# Fitting a minibinder to CutA

How does a small protein grip a surface that mixes aromatic rings, charged side chains and exposed backbone? Rings favor burial, while polar groups need partners to replace the water they lose. This was the problem posed by the divalent-cation tolerance protein CutA from Archaeoglobus fulgidus.

Target sequence: MHNFIYITAPSLEEAERIAKRLLEKKLAACVNIFPIKSFFWWEGKIEAATEFAMIVKTRSEKFAEVRDEVKAMHSYTTPCICAIPIERGLKEFLDWIDETVE

Starting minibinder, 93 residues: GKYIIRIRARRKGDKVYAMRSVIDPETGEVLSASRAKGSVEEVVKSLRKAYDYLPDRFKDKEKYAEALEKVVNALEAGAEMVEAEAELEVVEQ

Structure prediction before any mutation:
Amino acid sequence: MHNFIYITAPSLEEAERIAKRLLEKKLAACVNIFPIKSFFWWEGKIEAATEFAMIVKTRSEKFAEVRDEVKAMHSYTTPCICAIPIERGLKEFLDWIDETVE
Amino acid sequence: GKYIIRIRARRKGDKVYAMRSVIDPETGEVLSASRAKGSVEEVVKSLRKAYDYLPDRFKDKEKYAEALEKVVNALEAGAEMVEAEAELEVVEQ
């Protein structure tokens, strides 16, 4: 089974550090990073800021390890770290994830 | 270019809320907003990570370090609210 893990970070540099750590530990096969505009509740008001979203491509059983690595590195106290199941994918792509992730 | 680093923190009950923002002063755009909520210790740790992670293109982080320590000292002393700012230069590359 395979997941995307959706993560947001406050800067490209932080997202890149997290992505590199996950790849170095073979917890992810690939990480996409892209800028997003976020609107969020903070102390009773709606705030806005640029963030960087991350899509981590990995095996489903790696969620806990990914969560723990990301939480340890992340500058937020409560970061977004959510698993999104891959219901279907190109077989060769999913096989590649299995071969790459340890 | 020049950017504003703003750290704003407030106590609410037994929790501290803090946000470190990177702001383009010409447009008002918030380019980054690191957020922390928790004990003083948890919030200070988060604010220090945000400082440590600031991209290298920002120069002369001494003013930011001073602003950070002002906030940390105030929070550890029990202040109900503190705000500090620093202006940093950015080098394009």
């Amino acid at each position: 089974m395979h997941n995307f893990i959706y993560i947001t970070a406050p800067s490209l540099e932080e997202a890149e550090r997290i992505a590199k750590r996950l790849l170095e530990k073979k917890l992810a096969a690939c990480v996409n990073i892209f800028p997003i505009k976020s609107f969020f509740w903070w102390e009773g008001k709606i705030e806005a800021a640029t963030e960087f979203a991350m899509i981590v491509k990995t095996r489903s059983e790696k969620f806990a390890e990914v969560r723990d690595e990301v939480k340890a590195m992340h500058s937020y106290t409560t970061p977004c770290i959510c698993a999104i199941p891959i219901e279907r994918g190109l077989k060769e792509f999913l096989d590649w994830i299995d071969e790459t992730v340890e | 270019g020049k950017y504003i680093i703003r750290i704003r923190a407030r106590r609410k009950g037994d929790k501290v809320y803090a946000m470190r923002s990177v702001i383009d002063p010409e447009t008002g755009e918030v380019l980054s907003a690191s957020r922390a909520k928790g004990s003083v210790e948890e919030v200070v740790k988060s604010l220090r990570k945000a400082y440590d992670y600031l991209p290298d293109r920002f120069k002369d982080k001494e003013k930011y370090a001073e602003a950070l320590e002002k906030v940390v000292n105030a929070l550890e002393a029990g202040a109900e609210m503190v705000e500090a700012e620093a202006e940093l230069e950015v080098v394009e590359q």

Every structure and change in binding came from computation, not measurement.

The binder's third strand ran beside target Tyr76 and Thr77, its second strand covered target Phe40 and Trp42, and its first helix lay against target Glu14, Arg17 and Met73. Each mutant was made from the best design so far and compared with it.

## p.Leu31Ile, p.Ala33Gln, p.Ser39Asp, p.Glu87Val

Together, p.Leu31Ile, p.Ala33Gln, p.Ser39Asp and p.Glu87Val left predicted binding about level and were not kept. On the binder's third strand, Gln33 reached target Ala49 and Ile31 grazed target Thr50; the other mutated positions made no lasting contact. Binder Val30 meanwhile lost its hold on both target residues, so gains and losses may have cancelled.

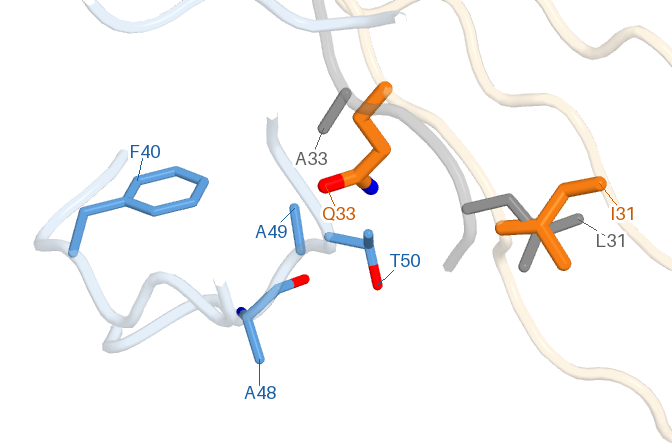
Binder p.Ala33Gln and p.Leu31Ile are shown, old side chains gray and new ones orange, with target Phe40, Ala49 and Thr50 in blue. Throughout, dashed lines are the polar contacts of just the one model drawn; the description keeps to bonds found in a majority of the models.

## p.Arg10Lys, p.Lys49Asn, p.Tyr53Trp, p.Arg57Lys

The mutant carrying p.Arg10Lys, p.Lys49Asn, p.Tyr53Trp and p.Arg57Lys was predicted to bind far worse. The binder's arginines had paired with target Glu43 and Glu13, while its helical Lys49 and Tyr53 had hydrogen-bonded to target backbone from Ala72 to His74. Lysine preserves arginine's charge, making the shorter Asn49 and bulkier Trp53 likelier suspects, but no reliable complex emerged.

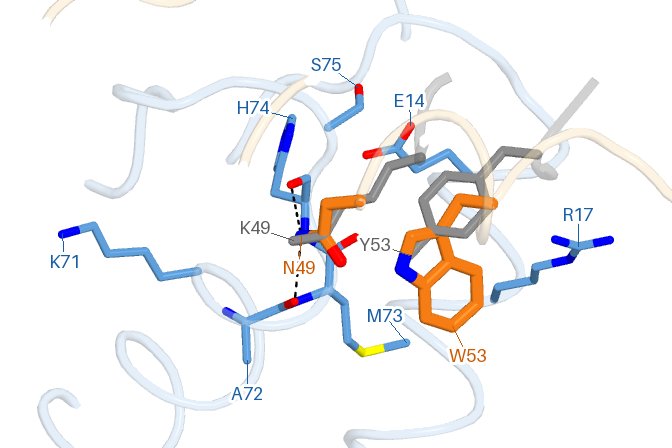
Binder p.Tyr53Trp and p.Lys49Asn appear with target Glu14, Arg17 and Lys71 through Ser75.

## p.Tyr17Asn, p.Lys49Asp

The pair p.Tyr17Asn and p.Lys49Asp came out behind in the prediction. Binder Tyr17, on the second strand, had rested against target Trp42 and Glu43. Asparagine offers less packing surface, and aspartate cannot donate lysine's hydrogen bonds to backbone carbonyls. Either could have mattered; the new arrangement was uncertain.

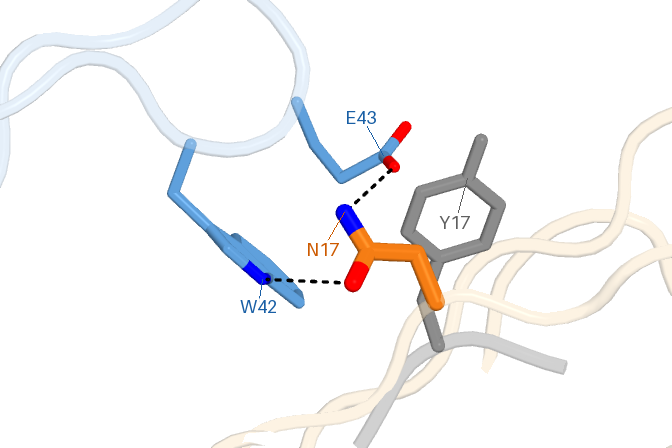
Binder p.Tyr17Asn is drawn beside target Trp42 and Glu43.

## p.Val30Thr, p.Lys37Glu, p.Asp52Glu, p.Tyr53Phe

With p.Val30Thr, p.Lys37Glu, p.Asp52Glu and p.Tyr53Phe, the modelled interaction hardly changed, so the starting design stayed. Binder Phe53 lost tyrosine's hydrogen bond but still lay against target Glu14, Arg17 and Met73, suggesting that the ring mattered more than the hydroxyl. Binder Glu37 retained the backbone bond to target Thr77 despite reversing charge, while binder Thr30 and Glu52 only brushed the target.

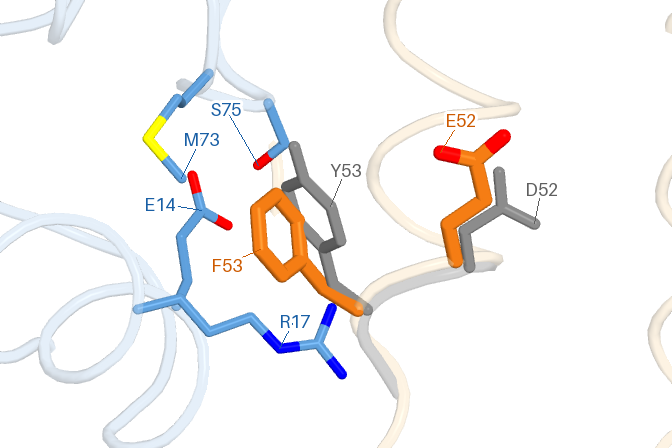
Binder p.Tyr53Phe and p.Asp52Glu appear with target Glu14, Arg17 and Met73.

## p.Met19Leu, p.Leu31Gln

The mutations p.Met19Leu and p.Leu31Gln roughly tied in the prediction and were set aside. Binder Leu19, on the second strand, kept methionine's contact with target Trp42 but exchanged target Phe40 for Glu47. Binder Gln31 remained peripheral. Another hydrophobic side chain apparently sufficed to cover the tryptophan.

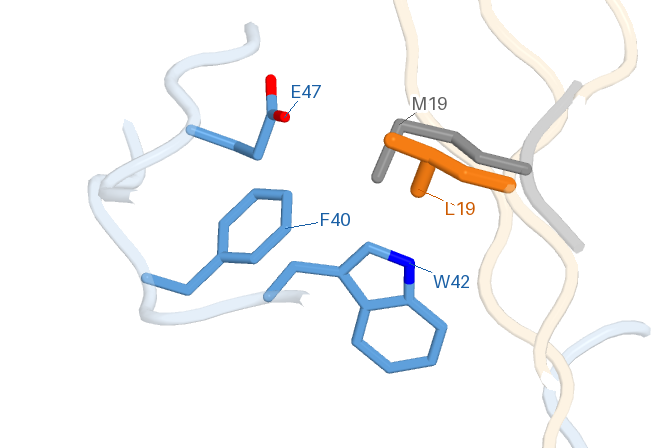
Binder p.Met19Leu is shown with target Phe40, Trp42 and Glu47.

## p.Ala33Thr, p.Lys49Arg

Combining p.Ala33Thr with p.Lys49Arg was expected to hurt. Binder Lys49 had bonded to the backbone of target Ala72 and His74, where arginine's broad, flat tip might fit poorly. Without a dependable structure, added branching at binder position 33, near target Tyr76, was equally plausible.

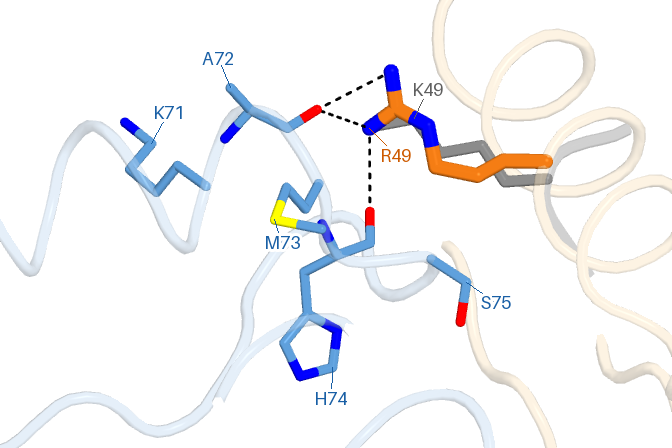
Binder p.Lys49Arg is drawn against target Lys71 through Ser75.

## p.Met19Ile, p.Glu29Thr, p.Ala33Phe, p.Arg35Leu

The set p.Met19Ile, p.Glu29Thr, p.Ala33Phe and p.Arg35Leu was far inferior by the score. Binder Arg35, on the third strand, had nestled against target Phe40, Trp42 and Tyr76, formed a salt bridge with target Glu51, and hydrogen-bonded to that tyrosine. Leucine can pack but supplies neither polar interaction. That loss probably contributed, although the mutant could not be placed reliably and its other mutations may have shared the blame.

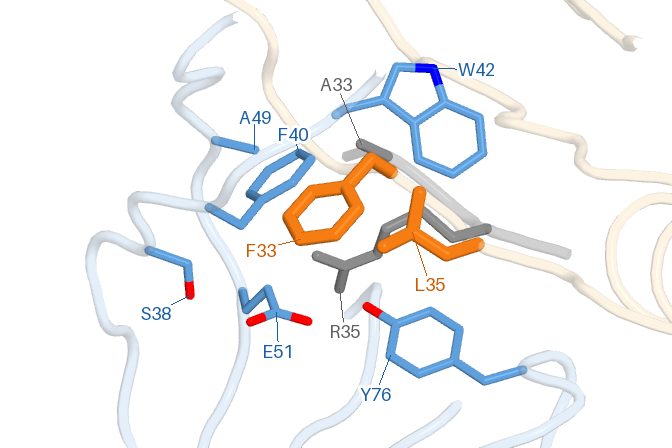
Binder p.Arg35Leu and p.Ala33Phe appear among target Phe40, Trp42, Glu51 and Tyr76.

## p.Ala36Thr, p.Arg57Asn

After p.Ala36Thr and p.Arg57Asn, the modelled interaction got much weaker. Binder Arg57 had paired with target Glu13, but earlier mutants had lost that bridge without evident cost. Crowding at binder position 36, where alanine had skimmed target Trp42 and Thr77, therefore seemed possible, though the geometry was unresolved.

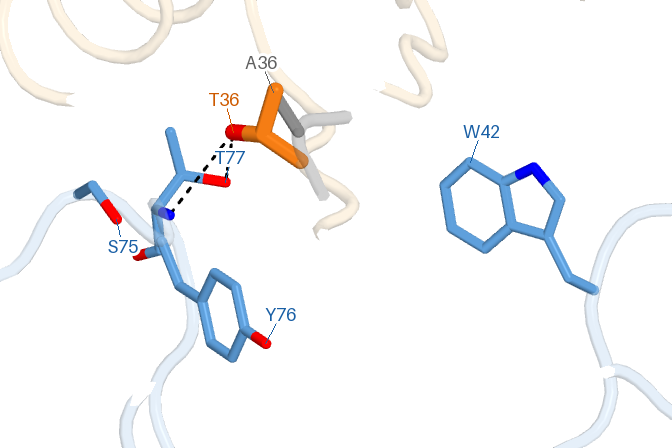
Binder p.Ala36Thr is shown near target Trp42, Tyr76 and Thr77.

## p.Ser32Phe, p.Ala33Tyr

The mutant with p.Ser32Phe and p.Ala33Tyr came out far behind in the prediction. Binder Ser32 had hydrogen-bonded to the backbone of target Pro10, which phenylalanine's side chain cannot do. Adjacent rings may also have crowded the third strand off the target, but no trustworthy structure confirmed this.

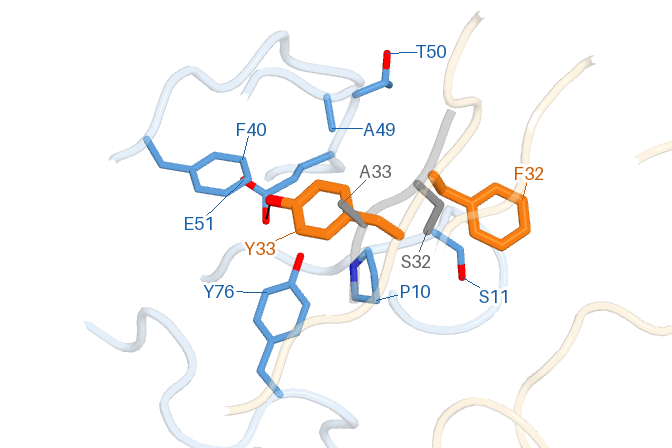
Binder p.Ser32Phe and p.Ala33Tyr appear with target Pro10, Phe40, Ala49 and Tyr76.

## p.Tyr3Gln, p.Lys37Glu, p.Val44Ile

With p.Tyr3Gln, p.Lys37Glu and p.Val44Ile, the design was predicted to bind worse. Its placement was uncertain, and the old contacts offered no explanation: binder Tyr3 and Val44 had no stable target partners, and binder Glu37 had been tolerated in another combination.

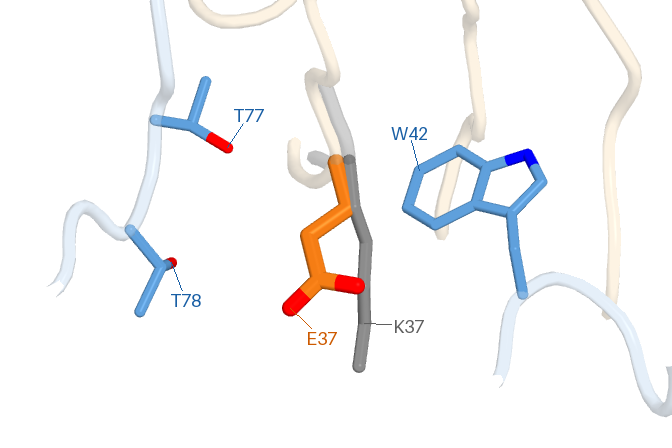
Binder p.Lys37Glu is drawn beside target Trp42, Thr77 and Thr78.

## p.Ala36Trp, p.Tyr53Pro

Introducing p.Ala36Trp and p.Tyr53Pro was expected to hurt greatly. Proline removed the ring that had covered target Glu14, Arg17 and Met73, and may have distorted the binder's helix. Tryptophan added considerable bulk near target Thr77. No credible complex distinguished these explanations.

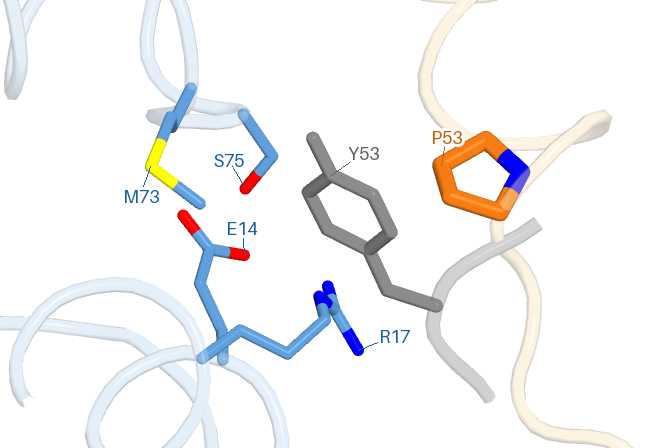
Binder p.Tyr53Pro is shown with target Glu14, Arg17, Met73 and Ser75.

## p.Arg10His, p.Arg35Tyr, p.Tyr53Trp

The combination p.Arg10His, p.Arg35Tyr and p.Tyr53Trp was greatly inferior by the score. Mostly neutral histidine and tyrosine were unlikely to replace the arginines' salt bridges to target Glu43 and Glu51. Binder Trp53 may also have been too large, though the new contacts could not be established.

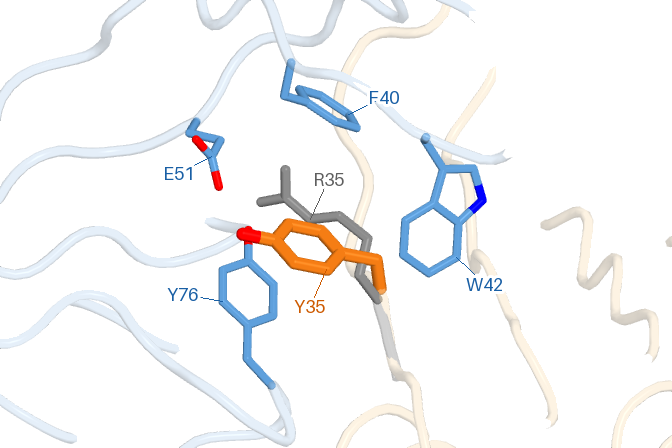
Binder p.Arg35Tyr appears among target Phe40, Trp42, Glu51 and Tyr76.

## p.Arg35Trp, p.Ala36Ile, p.Lys49Ser, p.Asp52Ser

Under p.Arg35Trp, p.Ala36Ile, p.Lys49Ser and p.Asp52Ser, the modelled interaction weakened sharply. No clear binding mode remained. The binder lost its positive charge beside target Glu51 and gained bulk next door, while its Ser49 was probably too short to reach the target backbone. Binder Asp52 had held no regular contact.

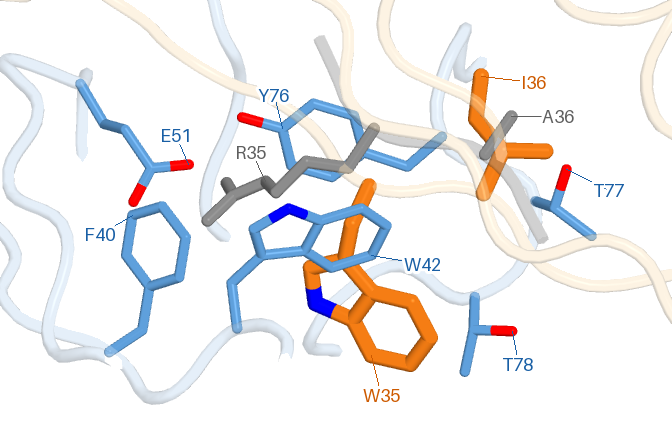
Binder p.Arg35Trp and p.Ala36Ile are drawn with target Trp42, Glu51, Tyr76 and Thr77.

## p.Val30Phe, p.Arg35Ser

The p.Val30Phe and p.Arg35Ser mutant was predicted to bind much worse. Serine presumably could neither span the target's aromatic cluster nor reach its Glu51. Phenylalanine might also have disturbed the binder loop beside target Ala49 and Thr50, but the model was too uncertain to tell.

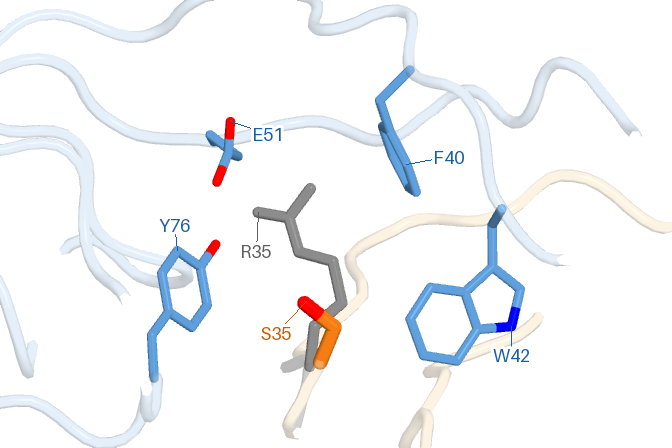
Binder p.Arg35Ser is shown among target Phe40, Trp42, Glu51 and Tyr76.

## p.Ser34Ile, p.Lys37Gln

The p.Ser34Ile and p.Lys37Gln mutant was predicted to bind better and became the best design so far. On the binder's third strand, Ser34 had only grazed target Pro10, Ser75 and Tyr76; isoleucine packed against them. Binder Gln37 preserved the backbone bond to target Thr77. Hydrophobic filling between the proline and tyrosine rings seemed the likelier cause, although neither mutation was tried alone.

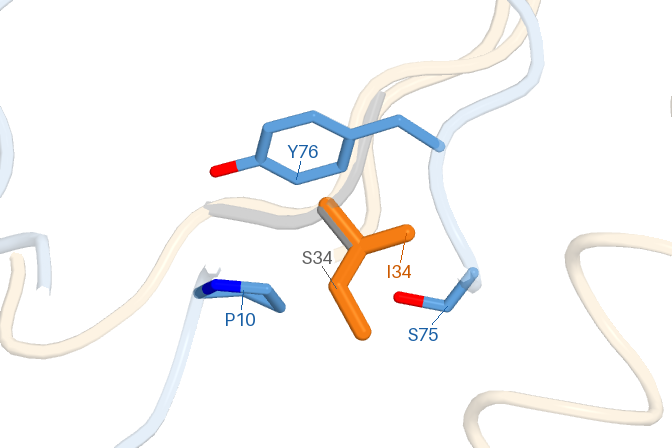
Binder p.Ser34Ile appears beside target Pro10, Ser75 and Tyr76.

## p.Val30Thr, p.Pro55Ala, p.Leu88Val, p.Glu92Pro

Adding p.Val30Thr, p.Pro55Ala, p.Leu88Val and p.Glu92Pro made little predicted difference, and this mutant was dropped. Binder Thr30, shaped like valine, retained the contacts with target Ala49 and Thr50. Binder Ala55 lost proline's contact with target Glu13, but binder Leu54 and Arg57 packed there, perhaps compensating. The remaining mutations lay outside the interface.

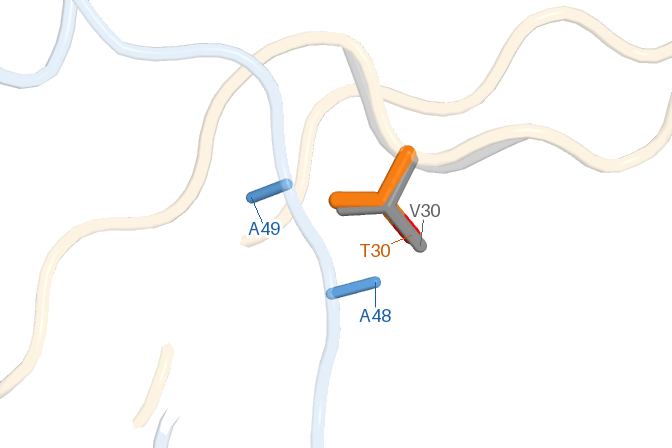
Binder p.Val30Thr is drawn with target Ala48 and Ala49.

## p.Arg35Trp, p.Tyr53Lys

The pair p.Arg35Trp and p.Tyr53Lys fell far behind in the prediction. Tryptophan offered no charge for target Glu51, and lysine replaced a broad ring with a flexible cation near target Arg17. Both were plausible liabilities, with no settled structure to separate them.

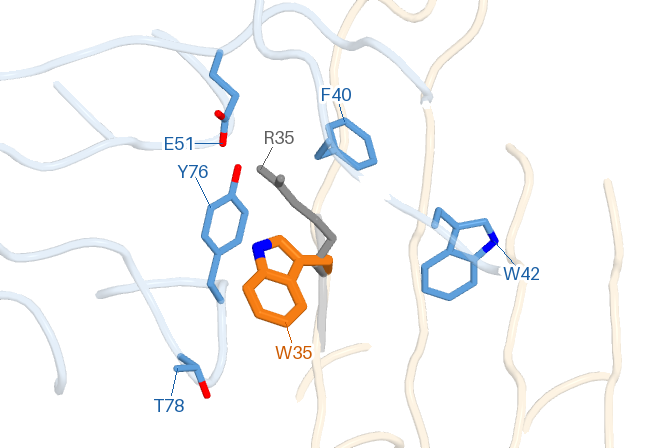
Binder p.Arg35Trp appears with target Phe40, Trp42, Glu51 and Tyr76.

## p.Val30Thr, p.Pro55Ala, p.Lys61Arg, p.Ala84Val

The set p.Val30Thr, p.Pro55Ala, p.Lys61Arg and p.Ala84Val was slightly superior by the score and was carried forward. Binder Thr30 again preserved the loop contacts, while binder Ala55, Arg61 and Val84 had no persistent target partners. A salt bridge appeared between binder Glu29 and target Lys37, possibly explaining the small gain, but no single mutation could be credited.

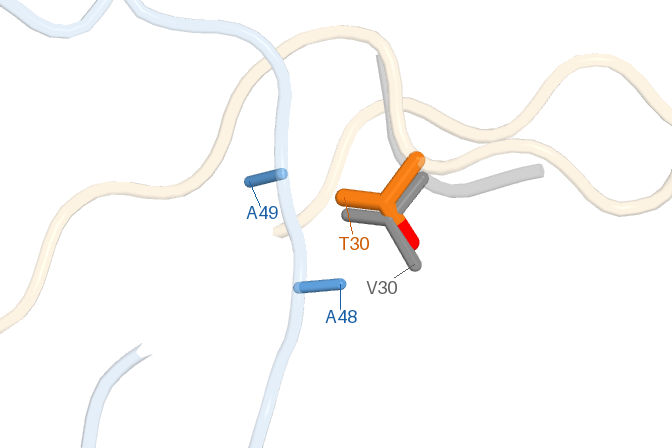
Binder p.Val30Thr is shown beside target Ala48 and Ala49.

## p.Tyr3Asn, p.Arg11Lys, p.Leu88Val

With p.Tyr3Asn, p.Arg11Lys and p.Leu88Val, the modelled interaction got stronger, and all were kept. These positions on the binder's first and fourth strands made no sustained target contact before or after, so their contacts did not explain the gain. An indirect effect through the sheet was conceivable.

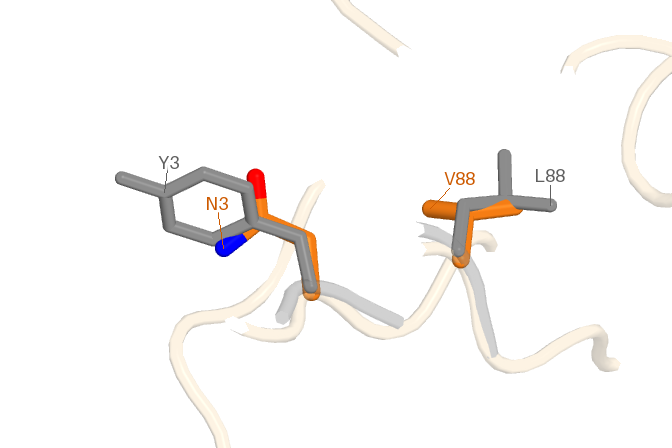
Binder p.Tyr3Asn and p.Leu88Val are shown, with no target residue near enough to draw.

## The resulting design

That last mutant was the best overall, predicted to bind far better than the start, with moderate confidence in its interface. It carried p.Tyr3Asn, p.Arg11Lys, p.Val30Thr, p.Ser34Ile, p.Lys37Gln, p.Pro55Ala, p.Lys61Arg, p.Ala84Val and p.Leu88Val.

Final sequence: GKNIIRIRARKKGDKVYAMRSVIDPETGETLSAIRAQGSVEEVVKSLRKAYDYLADRFKDREKYAEALEKVVNALEAGAEMVEVEAEVEVVEQ

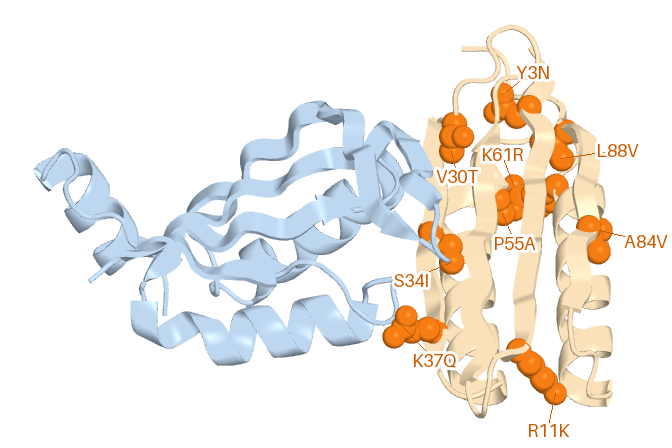
The final complex shows the target in pale blue and the binder in pale orange, with mutated side chains as orange spheres.

## What the predictions favored

The predictions favored a binder strand bonded to the target around Tyr76 and Thr77. On it, Arg35 supplied both packing against the target's aromatic cluster and charge for target Glu51, while hydrophobic Ile34 covered target Pro10 and Tyr76.

On the binder's helix, they favored Lys49 as a donor to target backbone and a tyrosine-sized ring at position 53. Binder Tyr17 and a hydrophobic residue at 19 covered target Trp42, and binder Arg8 and Arg10 paired with target Glu43. Binder positions 30 and 37, which hydrogen-bonded through their backbone, allowed some variety.

Because mutations always came in groups, the cautions remained inferences. In the binder, the predictions argued against replacing Arg35 or Lys49, enlarging Ala36, placing rings at 32 and 33, or putting tryptophan, proline or lysine at 53.